# Editing a minibinder against the methyltransferase RsmD

The target is RsmD, a 16S rRNA guanine methyltransferase from Pseudomonadota: MSRLRIVGGQWRSRQLPVAQVPGLRPTPDRVRETVFNWLGQDLTGWRCLDLFAGTGAMGLEAASRGAERVDLVEYDARAFAVLQQSVRTLEATQVGVFRGDAVKFAASARQAYDLLFLDPPYHKGWLARIEPLVPRLVQPQGWVYVEAEAPIDAFADCERVRSGKVGQVCYQLMRRRTE

The starting design is a 75-residue minibinder: MATIKLPVVIDGEPVVEFEGRASTFLEAFGEDVFIETLKSYNPDIDEEELRRIISSYSSEELDEIFAEFIEELQQ

Predicted structure:
């Protein structure tokens, strides 16, 4: 039975269920630890969006580390139900959970975020569809985390600041340029 | 923690489903979308009164108010 462990923040060491969905696995603890070290450990006051939330690994970690708001978007009903359970278990009042299409959410949202997580299914054109929305979706000088099967140097008006690789997955932390 | 479960309705179409605090919905999509969503359950809802309530109360108060209101609306 797969479990998601929160690595840092107020929920450090908490273990949460992972939905039984083919191919659904949490971002490894090592990767999450690295990414949040790059971001500065403490996200107090930040508003975060996990647009392909899956297990909730990235978004729930951000909430644990002090994010003021975290919105989780997940298309699969089974994964969504487990996310709802996890939020209830954590009593995470700062977290909202949305079930549906990531592009529809991103196009419809009325707020801009300080941090955007993008871990879409590969080879489906998701990044290309989200890219034009980034200038409205992410605050100036806000952060974008992207997982892909190849390195990404630039994405929308963002530039790569940090990168790493685990197995076949390239992950990068990007920053939106000033307006 | 007072939570609600609602579709997010924009121009008559459900875009996504939401579970969380009413204040989180309002911040993400605004009061116009929130009111449109509630009207999908009862078209006769008093919009003017809802806007007055949204503008008059704190986030914590709105969460409690709308959790109770929406629970009744969905009966």
């Amino acid at each position: 039975m797969s479990r998601l462990r929160i690595v840092g923040g107020q929920w450090r060491s908490r273990q949460l269920p992972v939905a039984q969905v083919p191919g659904l696995r949490p971002t490894p603890d090592r990767v999450r630890e690295t990414v949040f070290n790059w971001l500065g450990q403490d996200l107090t006051g930040w508003r975060c969006l996990d647009l392909f939330a899956g297990t909730g690994a990235m978004g729930l970690e951000a909430a644990s580390r002090g994010a003021e708001r975290v919105d989780l978007v997940e298309y699969d009903a089974r994964a969504f139900a487990v996310l709802q359970q996890s939020v209830r278990t954590l009593e995470a009042t700062q977290v909202g959970v949305f079930r549906g299409d990531a592009v529809k959410f991103a196009a419809s949202a009325r707020q801009a975020y300080d941090l955007l997580f993008l871990d879409p299914p590969y080879h489906k054109g998701w990044l290309a569809r989200i890219e034009p929305l980034v200038p409205r979706l992410v605050q100036p000088q806000g952060w974008v985390y992207v997982e892909a099967e190849a390195p990404i140097d630039a994405f929308a008006d963002c530039e790569r600041v940090r990168s790493g690789k685990v197995g076949q997955v390239c992950y990068q932390l990007m920053r939106r340029r000033t307006e | 923690m007072a939570t609600i479960k609602l579709p997010v309705v924009i121009d008559g179409e459900p875009v996504v489903e939401f579970e969380g605090r009413a204040s989180t919905f309002l911040e993400a999509f605004g009061e116009d979308v929130f009111i449109e969503t509630l009207k999908s359950y009862n078209p006769d809802i008093d919009e003017e009164e809802l806007r007055r309530i949204i503008s008059s109360y704190s986030s914590e108060e709105l969460d409690e108010i709308f959790a109770e209101f929406i629970e009744e609306l969905q009966q």

Every structure here is a prediction, and every binding outcome is inferred from those structures, with nothing measured.

The binder's second strand pairs with a target strand through backbone hydrogen bonds, binder E17 to target R99 and binder E19 to target V97. These glutamates also form salt bridges with target R99 and R88, respectively. Binder V16, F18 and F29 surround target F98, with V16 and F29 also reaching F105. In the binder's first helix, E27 pairs with target R47 and R69, and the backbone of A28 hydrogen-bonds to that of target R110. All edits are made in the binder.

## Step 1: E27F+A28I+F29L

According to the prediction, this variant binds far worse than the starting design. It has no reliable pose, so its contacts are unknown. Losing E27's salt bridges, crowding the backbone pairing at position 28 or reshaping the side chain against target F98 and F105 could each matter. The starting design stays.

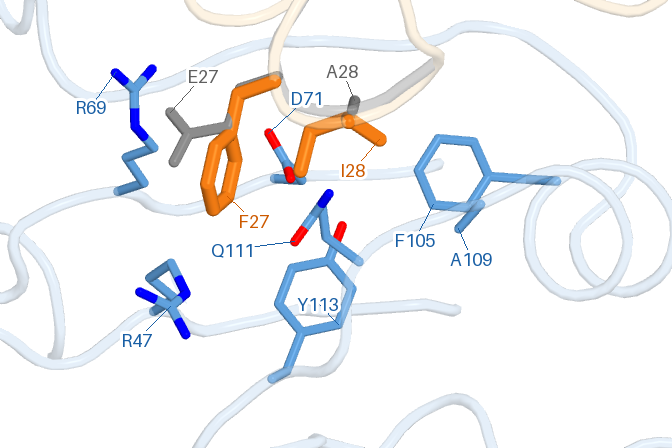
A28I and E27F near target R47, R69 and Q111, with old side chains in gray, new ones in orange and target residues in blue. Dashes in these pictures mark polar contacts in a single prediction; the text goes by what most predictions agree on, which may be fewer bonds.

## Step 2: F18V+E27W+F29D

When these edits enter the starting design, predicted binding declines sharply. No dependable placement emerges. Both phenylalanines beside target F98 are gone, and one gives way to a carboxylate, which is probably costly on a hydrophobic patch. E27's charge is removed too, so the cause is unresolved.

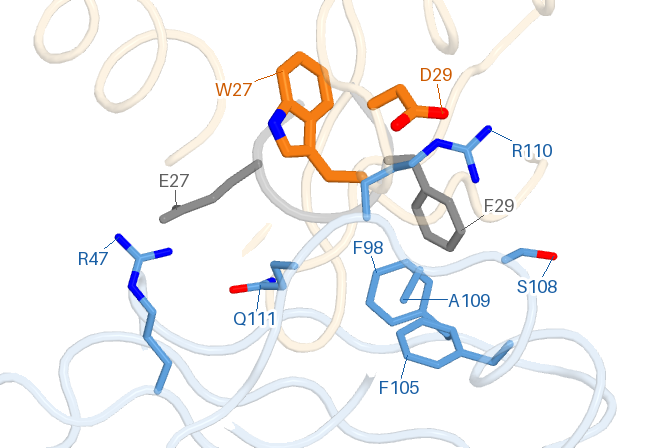
E27W and F29D near target R47, F98 and F105, with the variant laid onto the earlier design's pose.

## Step 3: F18Y+I70V

Computed for F18Y+I70V: tighter binding than the starting design. Y18 keeps an aromatic ring against target F98 but no longer rests on G96. Position 70, in the fourth helix, has no lasting target contact before or after. Binder K5's unfavorable approach to target R88 disappears, but so do E19's salt bridge and V8's contact with target F98. The contacts do not clearly explain the gain. Both edits are carried forward.

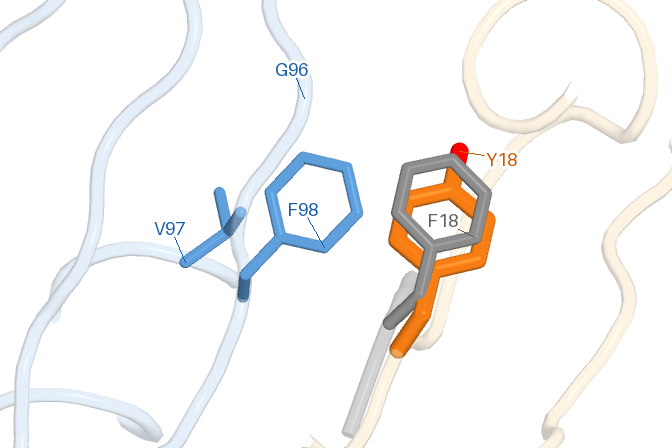
F18Y beside target G96, V97 and F98.

## Step 4: Y18N+A28L

In the model, this pair seems unfavorable to binding compared with the best design so far. N18 still touches target F98, while L28 keeps the backbone bond to R110 and adds contact with Q111. Binder I10 and R21 lose their contacts with target S108 and T93. A small amide may cover F98 less well than a ring, or leucine may shift the helix. Neither edit is kept.

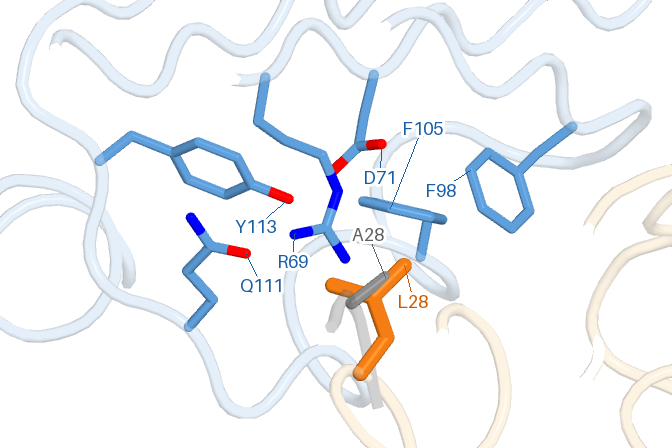
A28L near target F98, F105 and Q111.

## Step 5: I10F+E17D+F29D

The prediction has this variant binding far worse than the best design so far. It cannot be placed with confidence. Previously, I10 lay against target S108 and E17 paired with the backbone of R99. As in step 2, aspartate replaces the ring facing target F98 and F105, making it a plausible but unisolated cause. The edits are dropped.

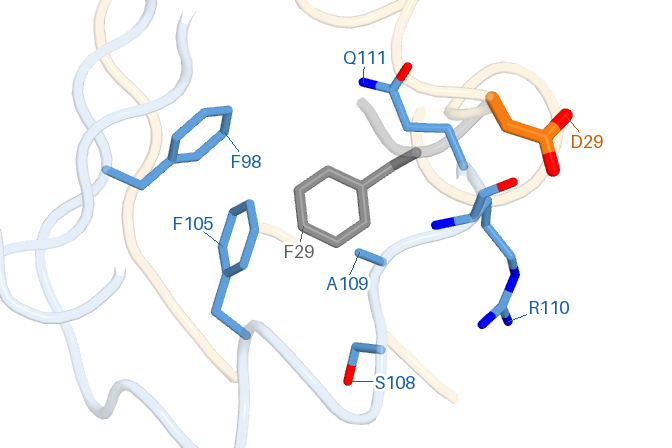
F29D near target F98, F105 and S108, with the variant superimposed on the earlier design's pose.

## Step 6: F29Y

With F29Y added to the best design so far, predicted binding declines. Tyrosine stays against target F98, F105 and S108 and gains a hydrogen bond to S108. It loses A109, however, and binder I10 leaves S108. The new bond apparently does not repay the cost of fitting a polar hydroxyl into this largely hydrophobic site. F29 stays.

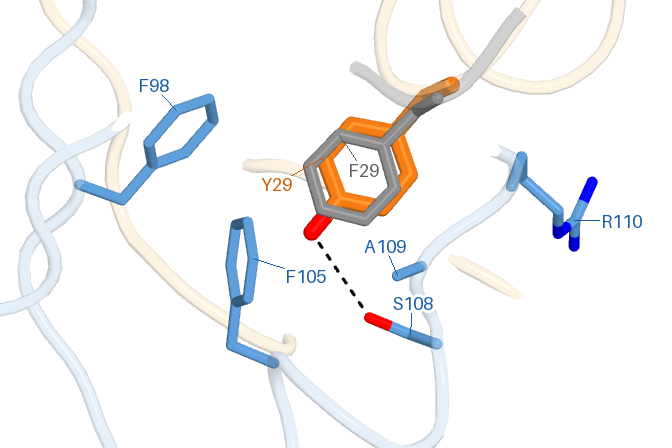
F29Y among target F98, F105, S108 and A109.

## Step 7: V16F

Computed for V16F: much tighter binding than the best design so far. Valine touched target F98, R99, G100 and F105; phenylalanine gives up F98 and extends to K104. The larger ring probably covers more surface over G100, which has no side chain, and along the hydrocarbon stem of K104. Binder V8 regains target F98 and E17 reaches F80, although K5 again approaches R88 and some peripheral contacts are lost. V16F is carried forward.

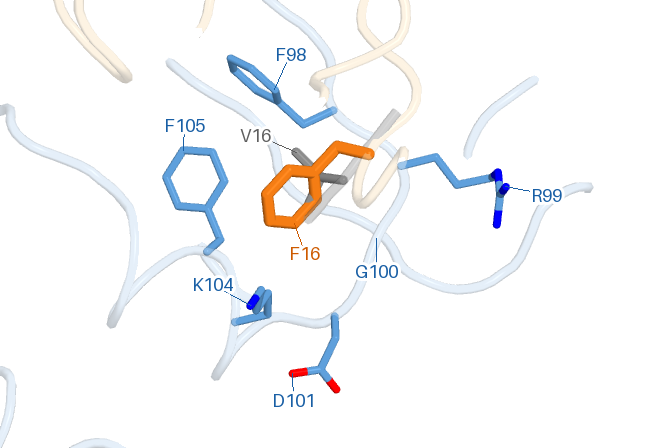
V16F beside target R99, G100, K104 and F105.

## Step 8: F29L

F29L appears favorable to predicted binding relative to the best design so far. Leucine retains target F98, F105 and S108 while losing A109, and binder V8 leaves F98. Since no contact is gained, a better fit for the smaller hydrophobic side chain is only an inference. The result also suggests that F29L alone does not explain step 1, though the background differs. L29 is kept.

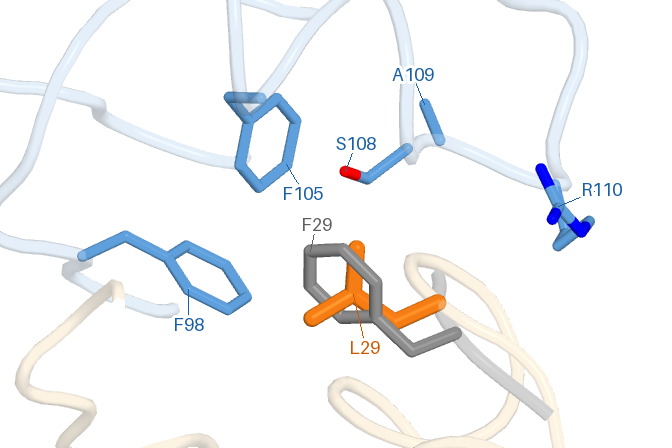
F29L among target F98, F105 and S108.

## Step 9: Y18K+R21L

According to the prediction, this variant binds far worse than the best design so far. Its pose is uncertain. Y18 had rested on target G96 and F98, whereas loop residue R21 only grazed T93. Replacing the ring with a charged chain is the likelier cause, but the edits are not separated. Both are discarded.

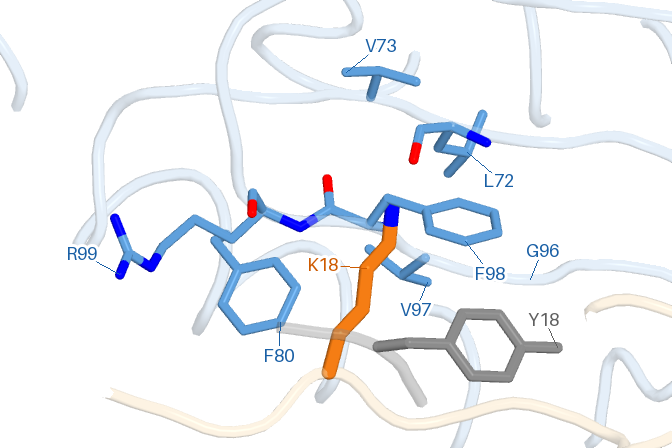
Y18K near target G96, V97 and F98, with the variant laid over the earlier design's pose.

## Step 10: K5V+A22P+S59D

When these edits join the best design so far, predicted binding improves. V5 removes a positive charge near target R88, and D59, in the fourth helix, gains a salt bridge with target R69. Position 22 stays clear of the target, though proline may steady the start of the first helix. Both charge changes suit this arginine-rich face, but no single edit can be credited. All three are carried forward.

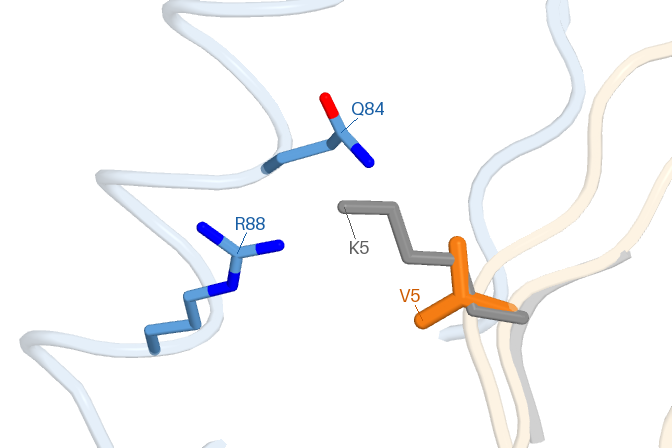
K5V near target Q84 and R88.

## Step 11: E27S

Computed for E27S: binding about equal to the best design so far. Serine keeps the hydrogen bond that glutamate now makes to target Q111 but loses the salt bridges with R47 and R69. Those bridges may contribute little overall, as is common when charges are well solvated by water. E27 stays.

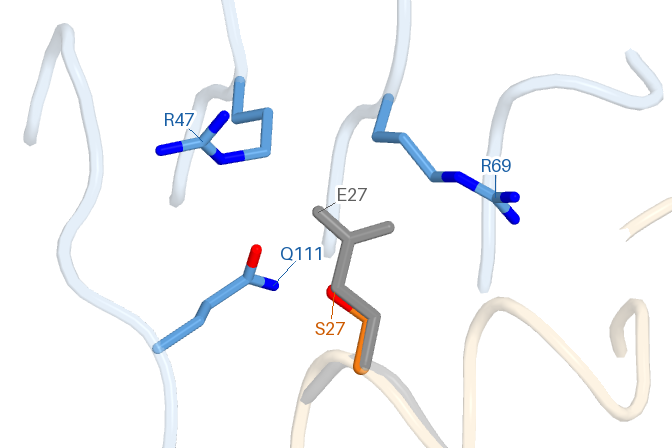
E27S near target R47, R69 and Q111.

## Step 12: T24A

In the model, T24A seems inconsequential for binding when placed in the best design so far. In the first helix, threonine's hydrogen bond to target R69 becomes a simple contact from alanine, and binder F16 picks up target F98. The hydroxyl looks dispensable, or its loss is offset. T24 stays.

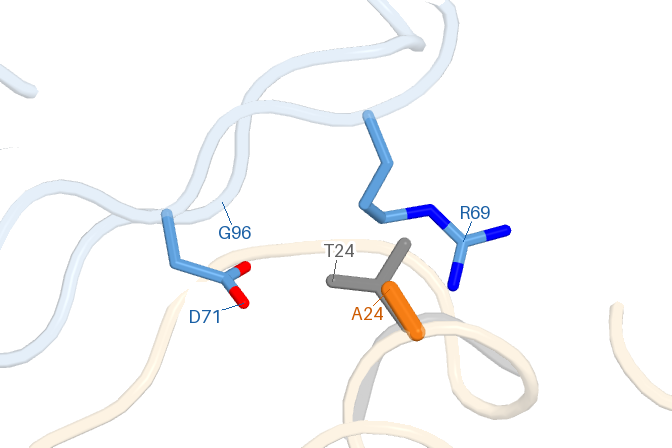
T24A beside target R69, D71 and G96.

## Step 13: E19R+R21A+E27W

This variant is predicted to bind worse than the best design so far. R19 keeps the backbone pairing with target V97, but loses the hydrogen bond to Q84 and puts a like charge beside R88. A21 only brushes T93. W27 trades salt bridges for packing against target R47, R69, Q111 and Y113, and binder S23 loses its bond to R69. The charge reversal is a likely contributor. None is kept.

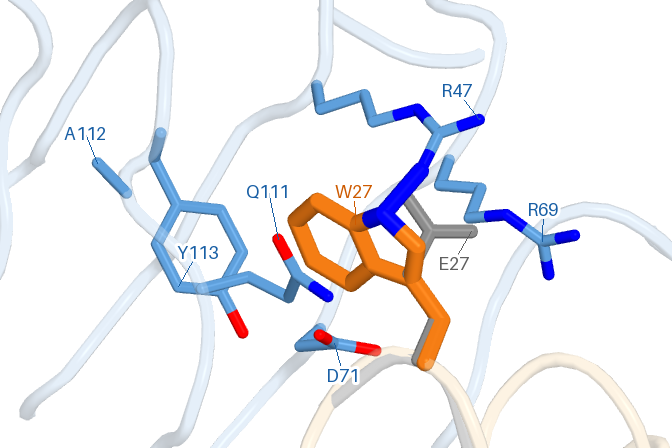
E27W near target R47, R69, Q111 and Y113.

## Step 14: I10S+E19Y+A28T

With these edits in the best design so far, modelled binding weakens. S10 loses a faint contact with target K104 and S108. Y19 lies against Q84, V87 and R88 but gives up glutamate's polar side-chain bonds. T28 adds hydrogen bonds to target D71 and Q111 and touches F98 and F105, while binder S23 and T24 lose their bonds to R69. The new contacts apparently fail to offset the losses, and the edits are dropped.

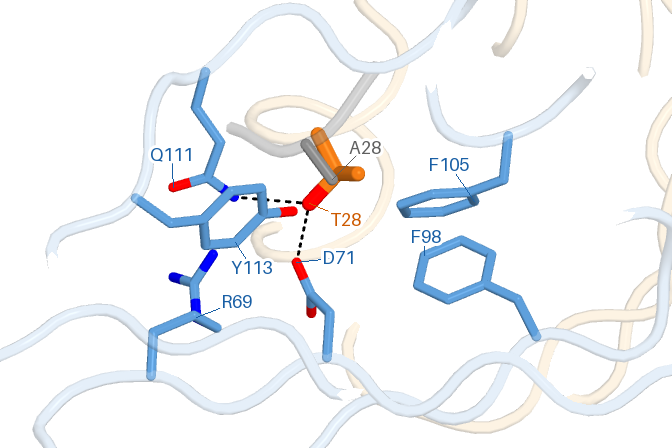
A28T near target D71, F98, F105 and Q111.

## Step 15: E17D+E27W

Computed for E17D+E27W: essentially the same binding as the best design so far. The shorter D17 retains contact with target F80 and both the backbone bond and salt bridge to R99. W27 again exchanges salt bridges for packing that extends to Y113. Unless the edits cancel, both are tolerated, which points toward their companion edits in steps 2, 5 and 13. The design is unchanged.

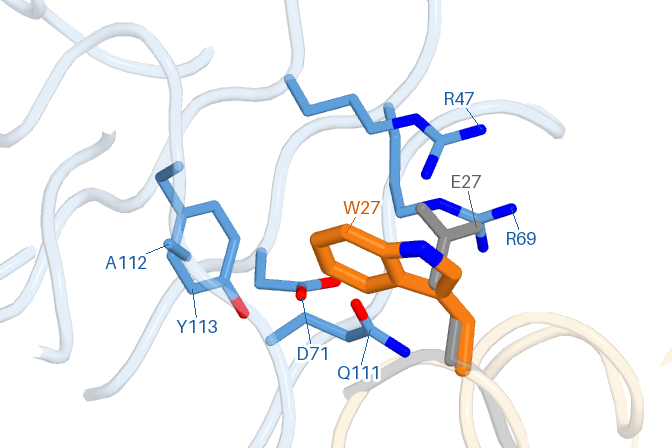
E27W beside target R47, R69, Q111 and Y113.

## Step 16: E19K+A28Y

This pair appears strongly unfavorable to predicted binding against the best design so far. No trustworthy pose results. Lysine reverses the charge that faced target R88, and tyrosine adds bulk where the binder's backbone meets target R110. Either could disrupt the interface, and neither is kept.

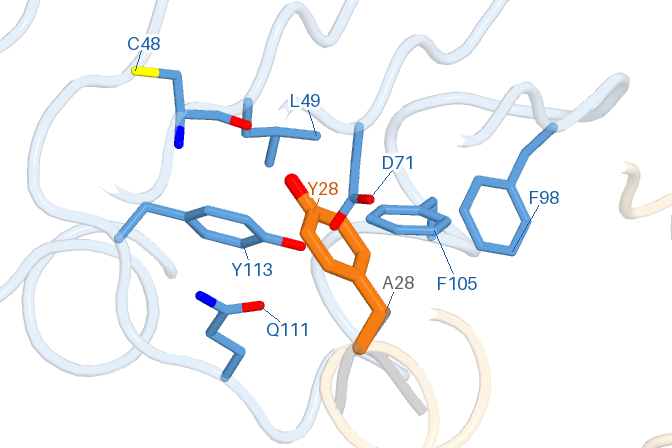
A28Y near target D71, F98, F105 and Y113, with the variant laid onto the earlier design's pose.

## Step 17: G20P

According to the prediction, G20P binds far worse than the best design so far. The variant finds no reliable pose. Glycine only skimmed target V95 and G96, but it directly follows binder E19 in the pairing strand. Proline restricts the backbone and lacks an amide hydrogen, so it probably distorts that strand. G20 stays.

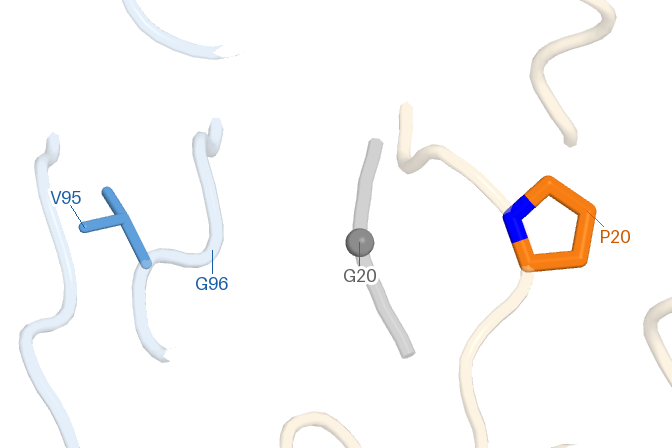
G20P near target V95 and G96, with the variant superimposed on the earlier design's pose.

## Step 18: L29Y

When L29Y enters the best design so far, predicted binding falls steeply. Tyrosine keeps target F98, F105 and S108, adds A109 and hydrogen-bonds to S108, while binder V8 regains F98. The contacts alone do not explain the loss. As in step 6, the bulk and polarity of tyrosine seem to suit this site poorly. L29 stays.

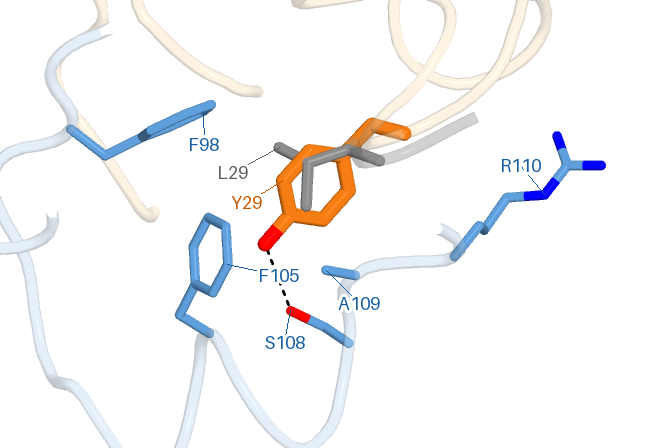
L29Y among target F98, F105, S108 and A109.

## The final design

The overall best comes from step 10 and carries K5V+V16F+F18Y+A22P+F29L+S59D+I70V. It has a confidently modelled interface and is predicted to bind far better than the starting design.

Its sequence is: MATIVLPVVIDGEPVFEYEGRPSTFLEALGEDVFIETLKSYNPDIDEEELRRIISSYSDEELDEIFAEFVEELQQ

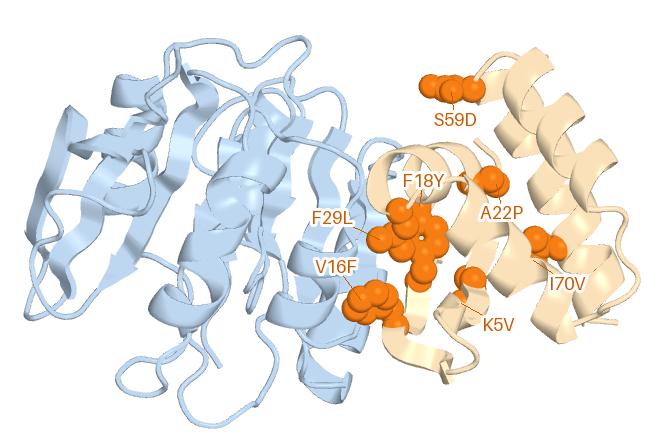
The final complex, with the target in pale blue, the binder in pale orange and side chains that differ from the start as orange spheres.

## What this target wants

The predictions favor a binder strand paired with target V97 and R99, flanked by hydrophobic side chains around target F98 and F105. The clearest preferences are phenylalanine over valine at binder position 16, and leucine over phenylalanine at 29, with tyrosine behind both. Position 18 appears to suit an aromatic ring, though it is never edited alone.

Charge preferences are less certain. The predictions lean toward glutamate at binder position 19, facing target Q84 and R88, and accept either acidic residue at 17. A neutral residue at 5 and aspartate at 59 belong to a favorable combination. Positions 24 and 27 tolerate losing their hydrogen bond or salt bridges.

The predictions argue most directly against proline at 20 and tyrosine at 29. Positive charge at 18 or 19, aspartate at 29 and side chains larger than alanine at 28 also look best avoided, although each appears only alongside other edits.